# Varying a minibinder against a BrnT family toxin

The target was a BrnT family toxin from Archaeoglobales: MIEDTGGVNLKKYKLIWDEYNISHIAKHGLKVKEVEEAVNDKKRLIRKFKKRYMILGSAWGRIIVVILEKVKDGYYVVTARDATTSEKRLYKRR

The starting minibinder was: STLERLARIKRTVQRQQRRLRRIEEEIAKAGLSSERRDKLLDRVLDALMVLDSLLADVEEAEEEEEEAQAAAAQ

Modelled complex:
Amino acid sequence: MIEDTGGVNLKKYKLIWDEYNISHIAKHGLKVKEVEEAVNDKKRLIRKFKKRYMILGSAWGRIIVVILEKVKDGYYVVTARDATTSEKRLYKRR
Amino acid sequence: STLERLARIKRTVQRQQRRLRRIEEEIAKAGLSSERRDKLLDRVLDALMVLDSLLADVEEAEEEEEEAQAAAAQ
């Protein structure tokens, strides 16, 4: 099945991290490695709005939502959070 | 103050996120066909993406304002 992500090739997603966004996702109990894993999840769901992307993916069974923003050299991690119950169901049915 | 206004905006956005989560739950319980349920949830997902993005932008604005006020107070 060809994934329709609006032309996004997630195998080439370079996630951009800085002191701010590492600290920001830590407030949600999330680590860089969990966000990296979820974004690279073969079963992730992707939504696009303007230059931002919502990734619903799994990090070793933890279903999370990651918001990315396209920048020159990759994708800046805007935020991440645990998925809601309904989002987990949507993820698991795919 | 600017920080107080940003905090109010943040709380308002968070309130809308909670309301959208409630809608997600109601859709899940409505007894719809899988196709119709997934289509409705798809629309809610779009709305949640916008609210998640807005919340993140407000939180960044809060951080920038806190830094600016701290620098001005030195």

Every structure and outcome here reflects a computed view of the interface, and none was measured in a laboratory.

## Trial 1: L to M at position 45, M to Q at position 49

Both positions lay on the binder's second helix. L45 touched target R47, M54, E87 and L90, while M49 nestled against target R47, K48, F49, R52, Y53 and M54. Relative to the incumbent, here the starting design, the pair was predicted to bind about the same and was not kept. M45 retained most contacts, but Q49 touched only target M54. The contacts did not explain why that cost so little.

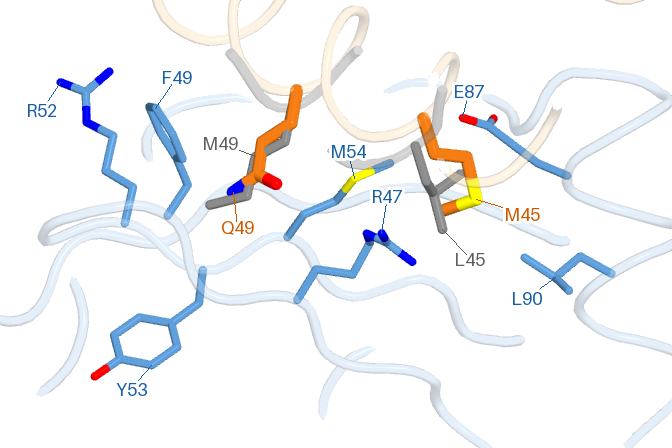
Binder changes L45M and M49Q near target R47, F49 and M54, with old side chains gray, new ones orange and target residues blue. Each close-up shows one of several predicted models, with close polar atoms joined by dashes; a bond that most other predictions lack is treated as absent in the text.

## Trial 2: D to T at position 38

Binder D38, on the second helix, had no stable partner. Threonine here left predicted binding essentially as it was, and the incumbent stayed. T38 only grazed target R93, probably too lightly to matter.

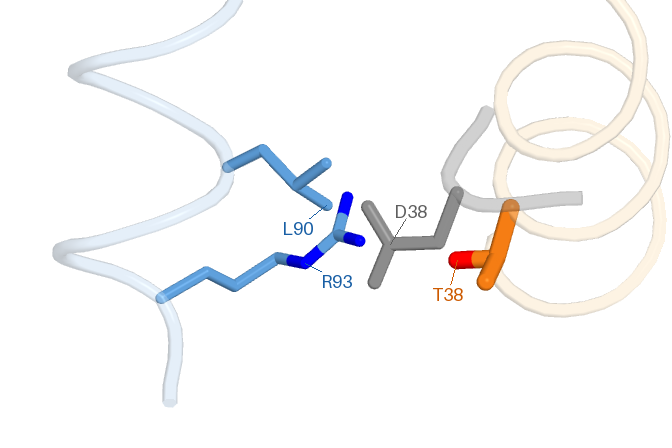
Binder change D38T beside target L90 and R93.

## Trial 3: M to F at position 49

Binder M49 lay across the target's strands, around R47 and M54. With phenylalanine in its place, predicted affinity rose, and this became the incumbent. The ring kept methionine's partners and added target I2 and I67, while binder D38 and L41 gained contact with target L90. A larger, flat side chain probably covered this surface more fully.

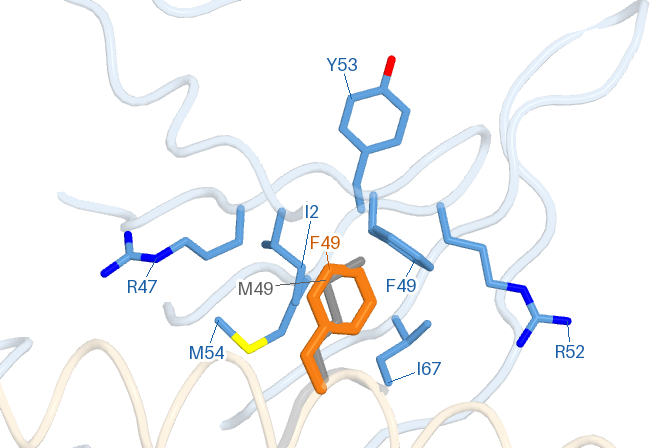
Binder change M49F among target I2, R47, F49, M54 and I67.

## Trial 4: E to H at position 24, A to V at position 56

On the binder's first helix, E24 hydrogen-bonded to target T84 and touched S86, close to E87. On its second, A56 rested against target T79. Introduced into the incumbent, the changes produced a large predicted loss in binding and were dropped. The binder could not be placed reliably. A lost hydrogen bond or crowding by valine might have been responsible.

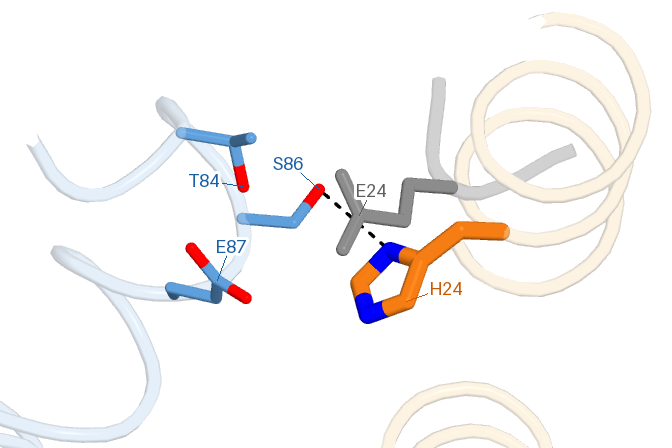
Binder change E24H near target T84, S86 and E87.

## Trial 5: E to N at position 59

Binder E59, far along the second helix, touched target H24 and hydrogen-bonded to it. Against the incumbent, the variant was predicted to bind far worse. N59 merely brushed target Y20 and H24, and binder A56 lost target T79. Shorter, neutral asparagine probably held this end less securely.

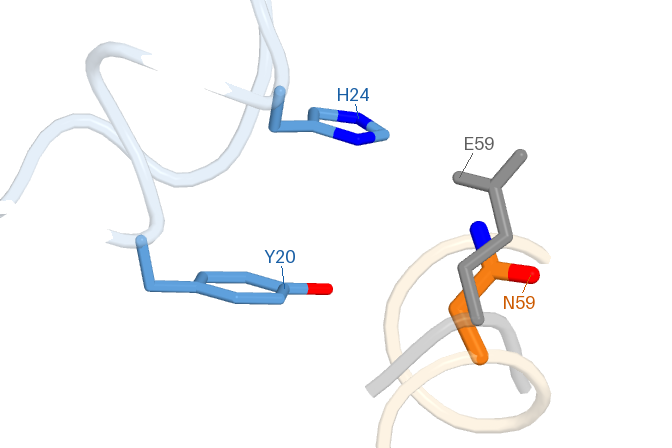
Binder change E59N beside target Y20 and H24.

## Trial 6: S to Q at position 34, S to W at position 53

On the binder's second helix, S34 skimmed target R93 and S53 leaned on target R52. These changes sharply weakened predicted binding, and no trustworthy arrangement emerged. Tryptophan may have been too bulky for serine's place, though it was not tested alone.

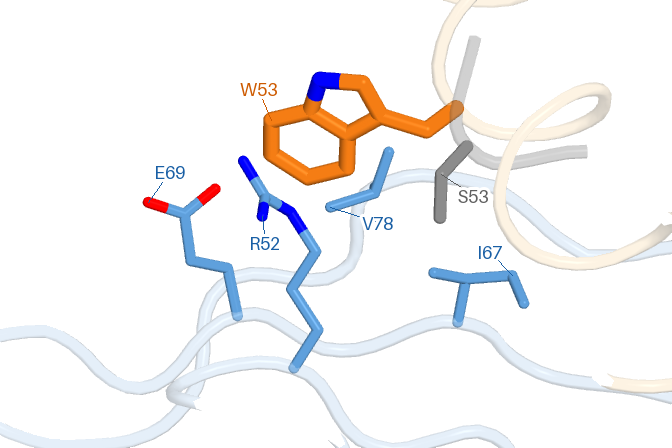
Binder change S53W near target R52, I67, E69 and V78.

## Trial 7: S to E at position 34, L to T at position 48

Binder S34 lay just within reach of target R93, as second-helix L48 did of target R81 and E87. When the binder carried both changes, predicted affinity rose, and both went forward. The new contacts were equally faint and offered no clear explanation, although glutamate's charge may have suited the nearby arginine.

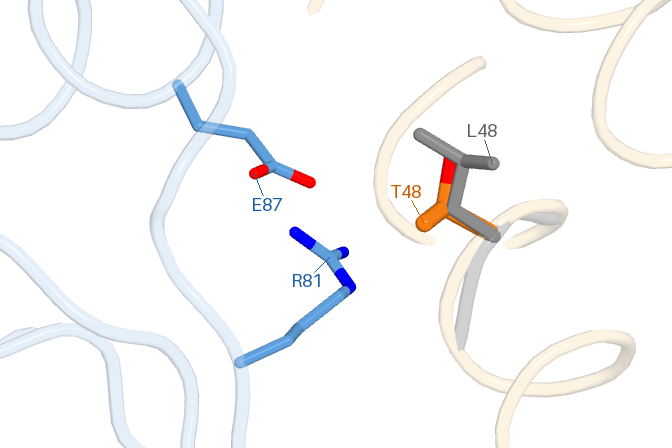
Binder change L48T beside target R81 and E87.

## Trial 8: L to I at position 41, D to Q at position 52

On the binder's second helix, L41 touched target S86 and L90, while D52 touched target I67 and formed a salt bridge with R81. Placed in the incumbent, the pair brought a steep predicted loss in binding. The binder's position became uncertain. Either isoleucine's different branching or the missing charge could have contributed.

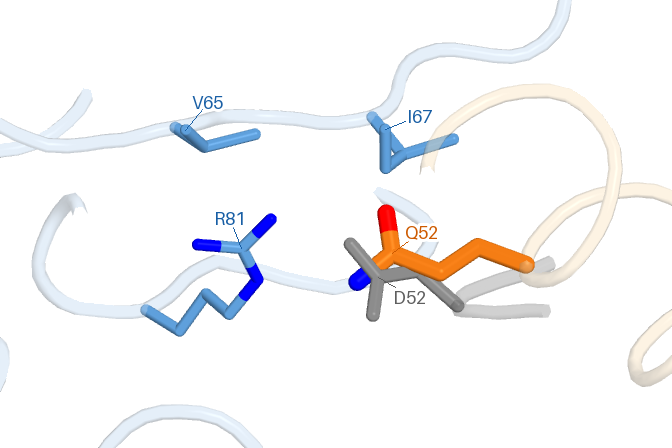
Binder change D52Q near target V65, I67 and R81.

## Trial 9: L to S at position 41

Here binder L41, resting on target S86 and L90, changed alone. Compared with the incumbent, the variant was expected to bind far worse. S41 hardly reached target L90, and binder E24 lost its hydrogen bond to target T84 and its contact with S86, although binder T48 gained a hydrogen bond to target E87. Leucine's nonpolar bulk probably helped seat both helices.

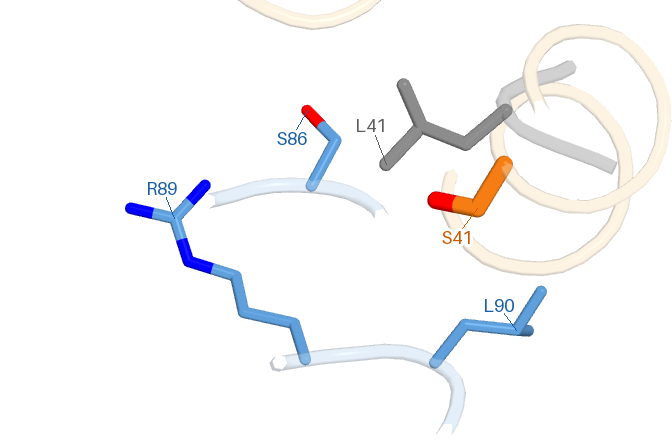
Binder change L41S beside target S86, R89 and L90.

## Trial 10: R to A at position 37

Binder R37, early in the second helix, made glancing contact with target R89. Alanine left modelled binding about level and was not adopted. It too only brushed R89, suggesting that the arginine had contributed little overall.

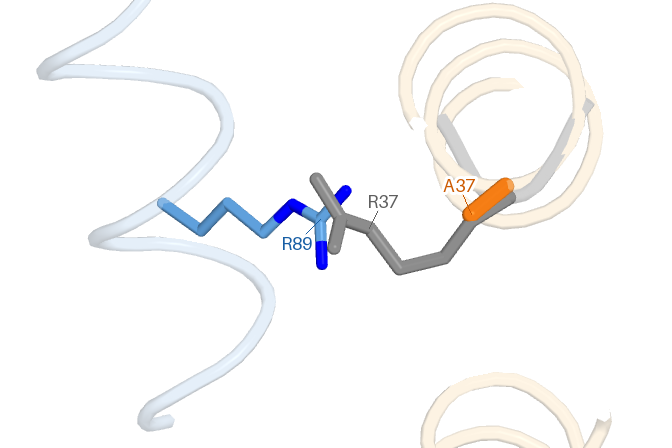
Binder change R37A beside target R89.

## Trial 11: D to N at position 38

By now binder D38 touched target L90 and R93, forming a salt bridge with the latter. With asparagine there, predicted affinity held roughly steady, and the incumbent remained. N38 kept only the L90 contact, so the bridge was apparently dispensable.

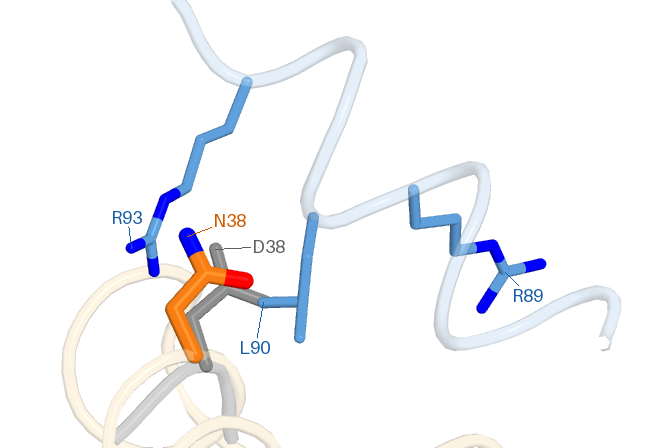
Binder change D38N near target R89, L90 and R93.

## Trial 12: D to F at position 52

Binder D52 sat against target I67 and paired with R81. Introduced into the incumbent, phenylalanine produced a large drop in predicted binding. The ring touched target H28, V65, I67, T79, A80 and R81, but the salt bridge vanished, and binder E24's hydrogen bond moved from target T84 to S86. Broader contact apparently could not replace the charge pair.

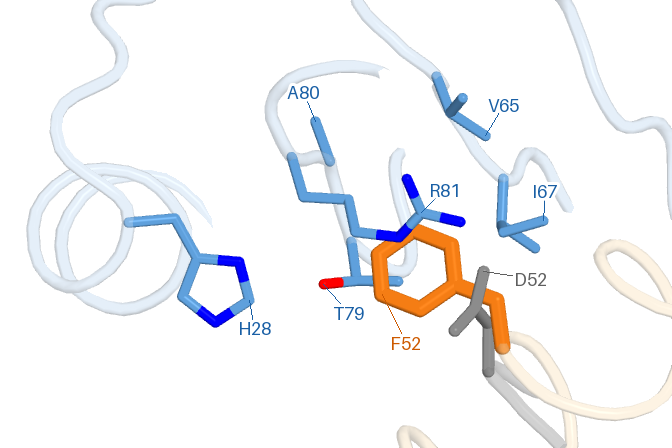
Binder change D52F among target H28, I67, T79 and R81.

## Trial 13: L to Q at position 45

Binder L45 lay against target R47, M54 and E87. Relative to the incumbent, the variant was predicted to bind similarly and was set aside. Q45 exchanged target M54 for L90 and hydrogen-bonded to E87, which perhaps offset the loss of nonpolar contact.

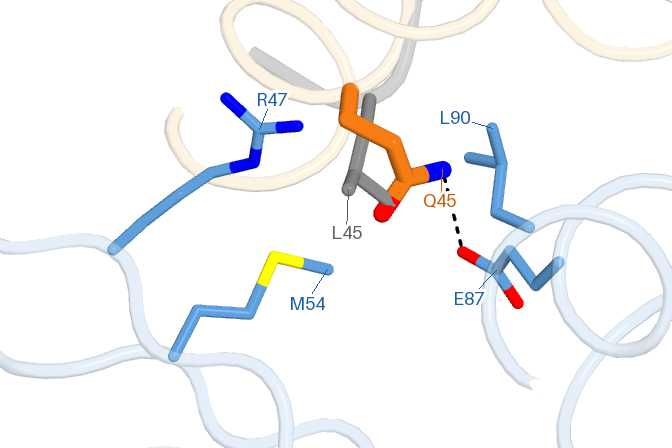
Binder change L45Q among target R47, M54, E87 and L90.

## Trial 14: L to F at position 41

Binder L41 still met target S86 and L90. Phenylalanine here greatly weakened predicted binding. F41 touched target L90 and R93, and binder E24 lost its hydrogen bond to target T84, though binder E63 gained polar links to target Y20 and K27. Taken with the serine result, this suggested a space fitted to leucine.

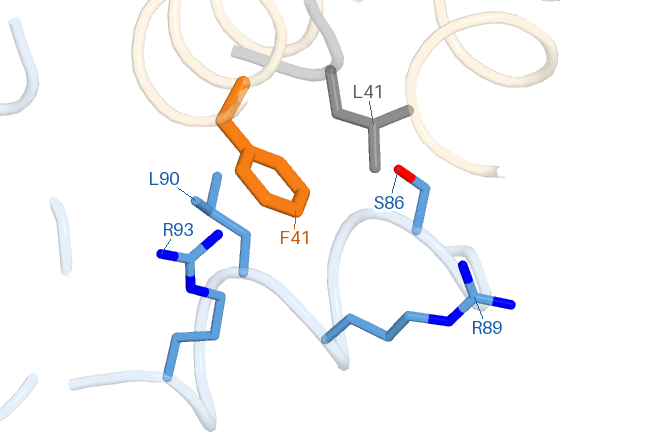
Binder change L41F near target S86, L90 and R93.

## Trial 15: D to L at position 57

Binder D57, on the second helix, formed a salt bridge with target R52. Once the binder carried leucine, predicted affinity fell steeply. No dependable binding geometry was found, but leucine cannot pair with arginine, so the bridge was probably an important anchor.

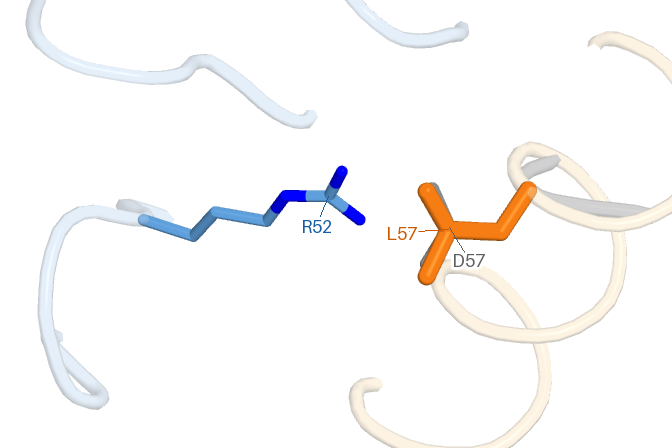
Binder change D57L beside target R52, with the variant laid onto the earlier design's pose.

## Trial 16: D to M at position 42

Binder D42, also on the second helix, formed a salt bridge with target R47. Put into the incumbent, methionine produced a predicted gain in binding and was kept. M42 settled against target L45, R47 and L90, while binder E59 lost its hydrogen bond to target H24. A flexible nonpolar chain probably suited those leucines better than a charge did.

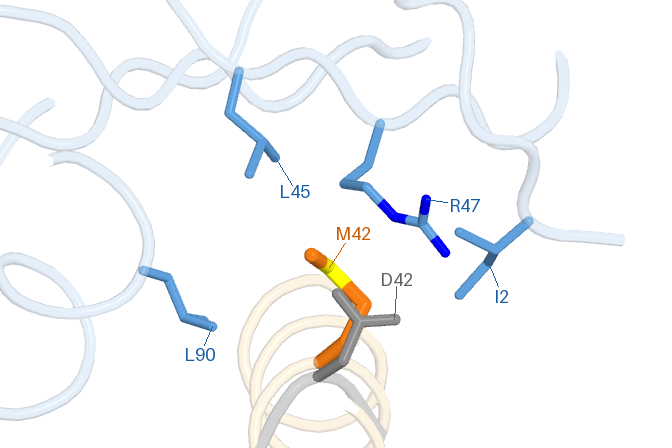
Binder change D42M among target I2, L45, R47 and L90.

## Trial 17: E to W at position 34, R to E at position 37, D to Y at position 52

Binder E34 now paired with target R93, binder R37 faced the like charges of target R89 and R93, and binder D52 still met target I67 and R81. Against the incumbent, the trio was predicted to bind worse and was dropped. W34 touched R93, E37 bridged to R89 and R93, and Y52 hydrogen-bonded to target T79 and the A80 backbone. Losing the salt bridges at binder positions 34 and 52 may have outweighed these gains.

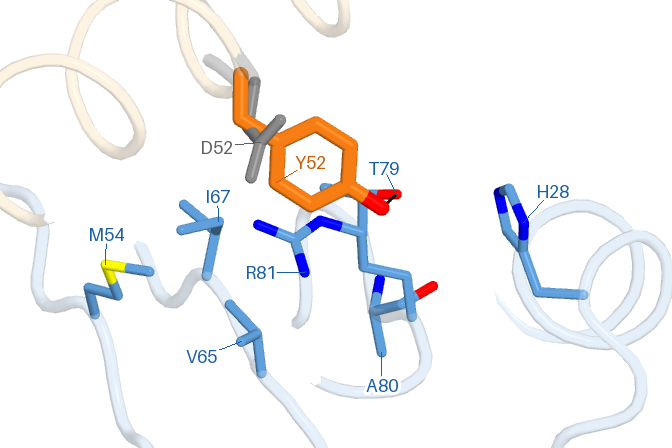
Binder change D52Y among target I67, T79, A80 and R81.

## Trial 18: R to I at position 37, E to R at position 60, E to H at position 63

Binder R37 remained near target R89 and R93. Farther along the helix, E60 made a backbone hydrogen bond with target Y20, which E63 also touched. Together the changes strengthened predicted binding, and all were kept. I37 rested on target R89, R60 and H63 met Y20, and R60 hydrogen-bonded to target Y76. Binder E34 switched its salt bridge from R93 to R89, which binder D38 also engaged. Reduced repulsion and the new bonds may have helped, but no change was isolated.

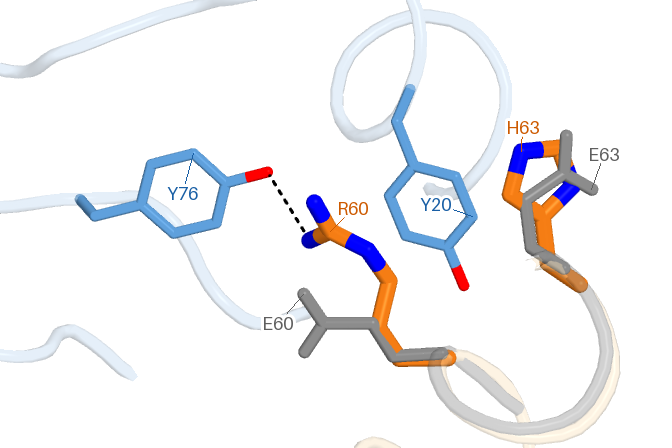
Binder changes E60R and E63H beside target Y20 and Y76.

## Trial 19: D to M at position 38, D to P at position 46, H to G at position 63

On the binder's second helix, D38 paired with target R89 and R93, D46 paired with target R47, and H63 touched target Y20. With these changes in the binder, predicted affinity fell, and the incumbent stood. M38 lay against target R89, L90 and R93, while P46 and G63 made no lasting contact. Lost salt bridges may have mattered, as may the tendency of proline and glycine to destabilize helices.

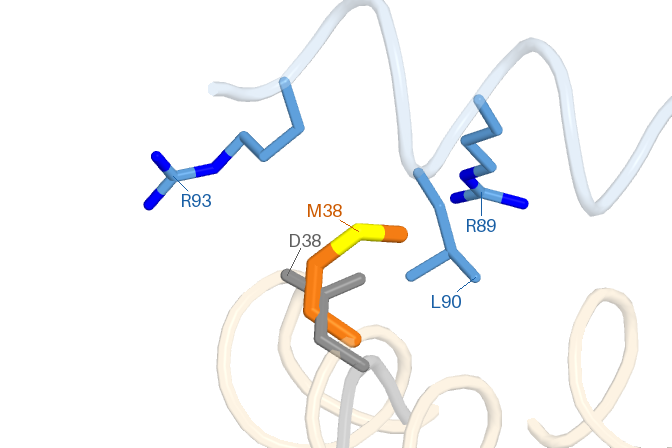
Binder change D38M near target R89, L90 and R93.

## The resulting design and the target's preferences

The best design came from trial 18 and was predicted to bind far better than the start. It carried the new residues E34, I37, M42, T48, F49, R60 and H63.

Its sequence was: STLERLARIKRTVQRQQRRLRRIEEEIAKAGLSEERIDKLLMRVLDATFVLDSLLADVERAEHEEEEAQAAAAQ

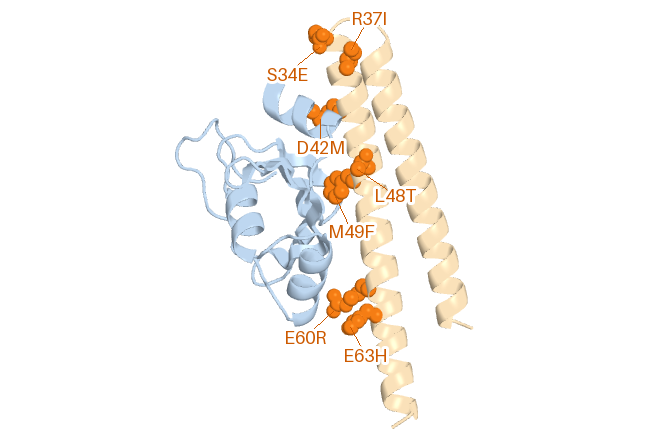
The final complex, with the target pale blue, the binder pale orange and side chains that differ from the start as orange spheres.

The predictions favored a nonpolar center on the binder's second helix: phenylalanine at 49 across the target's strands, methionine at 42 against target L45 and R47, and leucine at 41 against target S86 and L90. Beside it they favored acids, with binder D52 facing target R81, D57 facing target R52 and E59 facing target H24. The first helix met target T84 through E24's hydrogen bond.

Less certain, because they arose in combination, were the preferences for glutamate at 34 and isoleucine at 37 near target R89, threonine at 48, and arginine at 60 and histidine at 63 near target Y20. Binder positions 37, 38 and 45 tolerated the single changes tried.

The predictions argued against shrinking or enlarging binder L41, trading D52 or D57 for uncharged bulk, or replacing E59 with asparagine. They also disfavored combinations that put tryptophan at 53, histidine at 24 with valine at 56, or proline and glycine into the binding helix.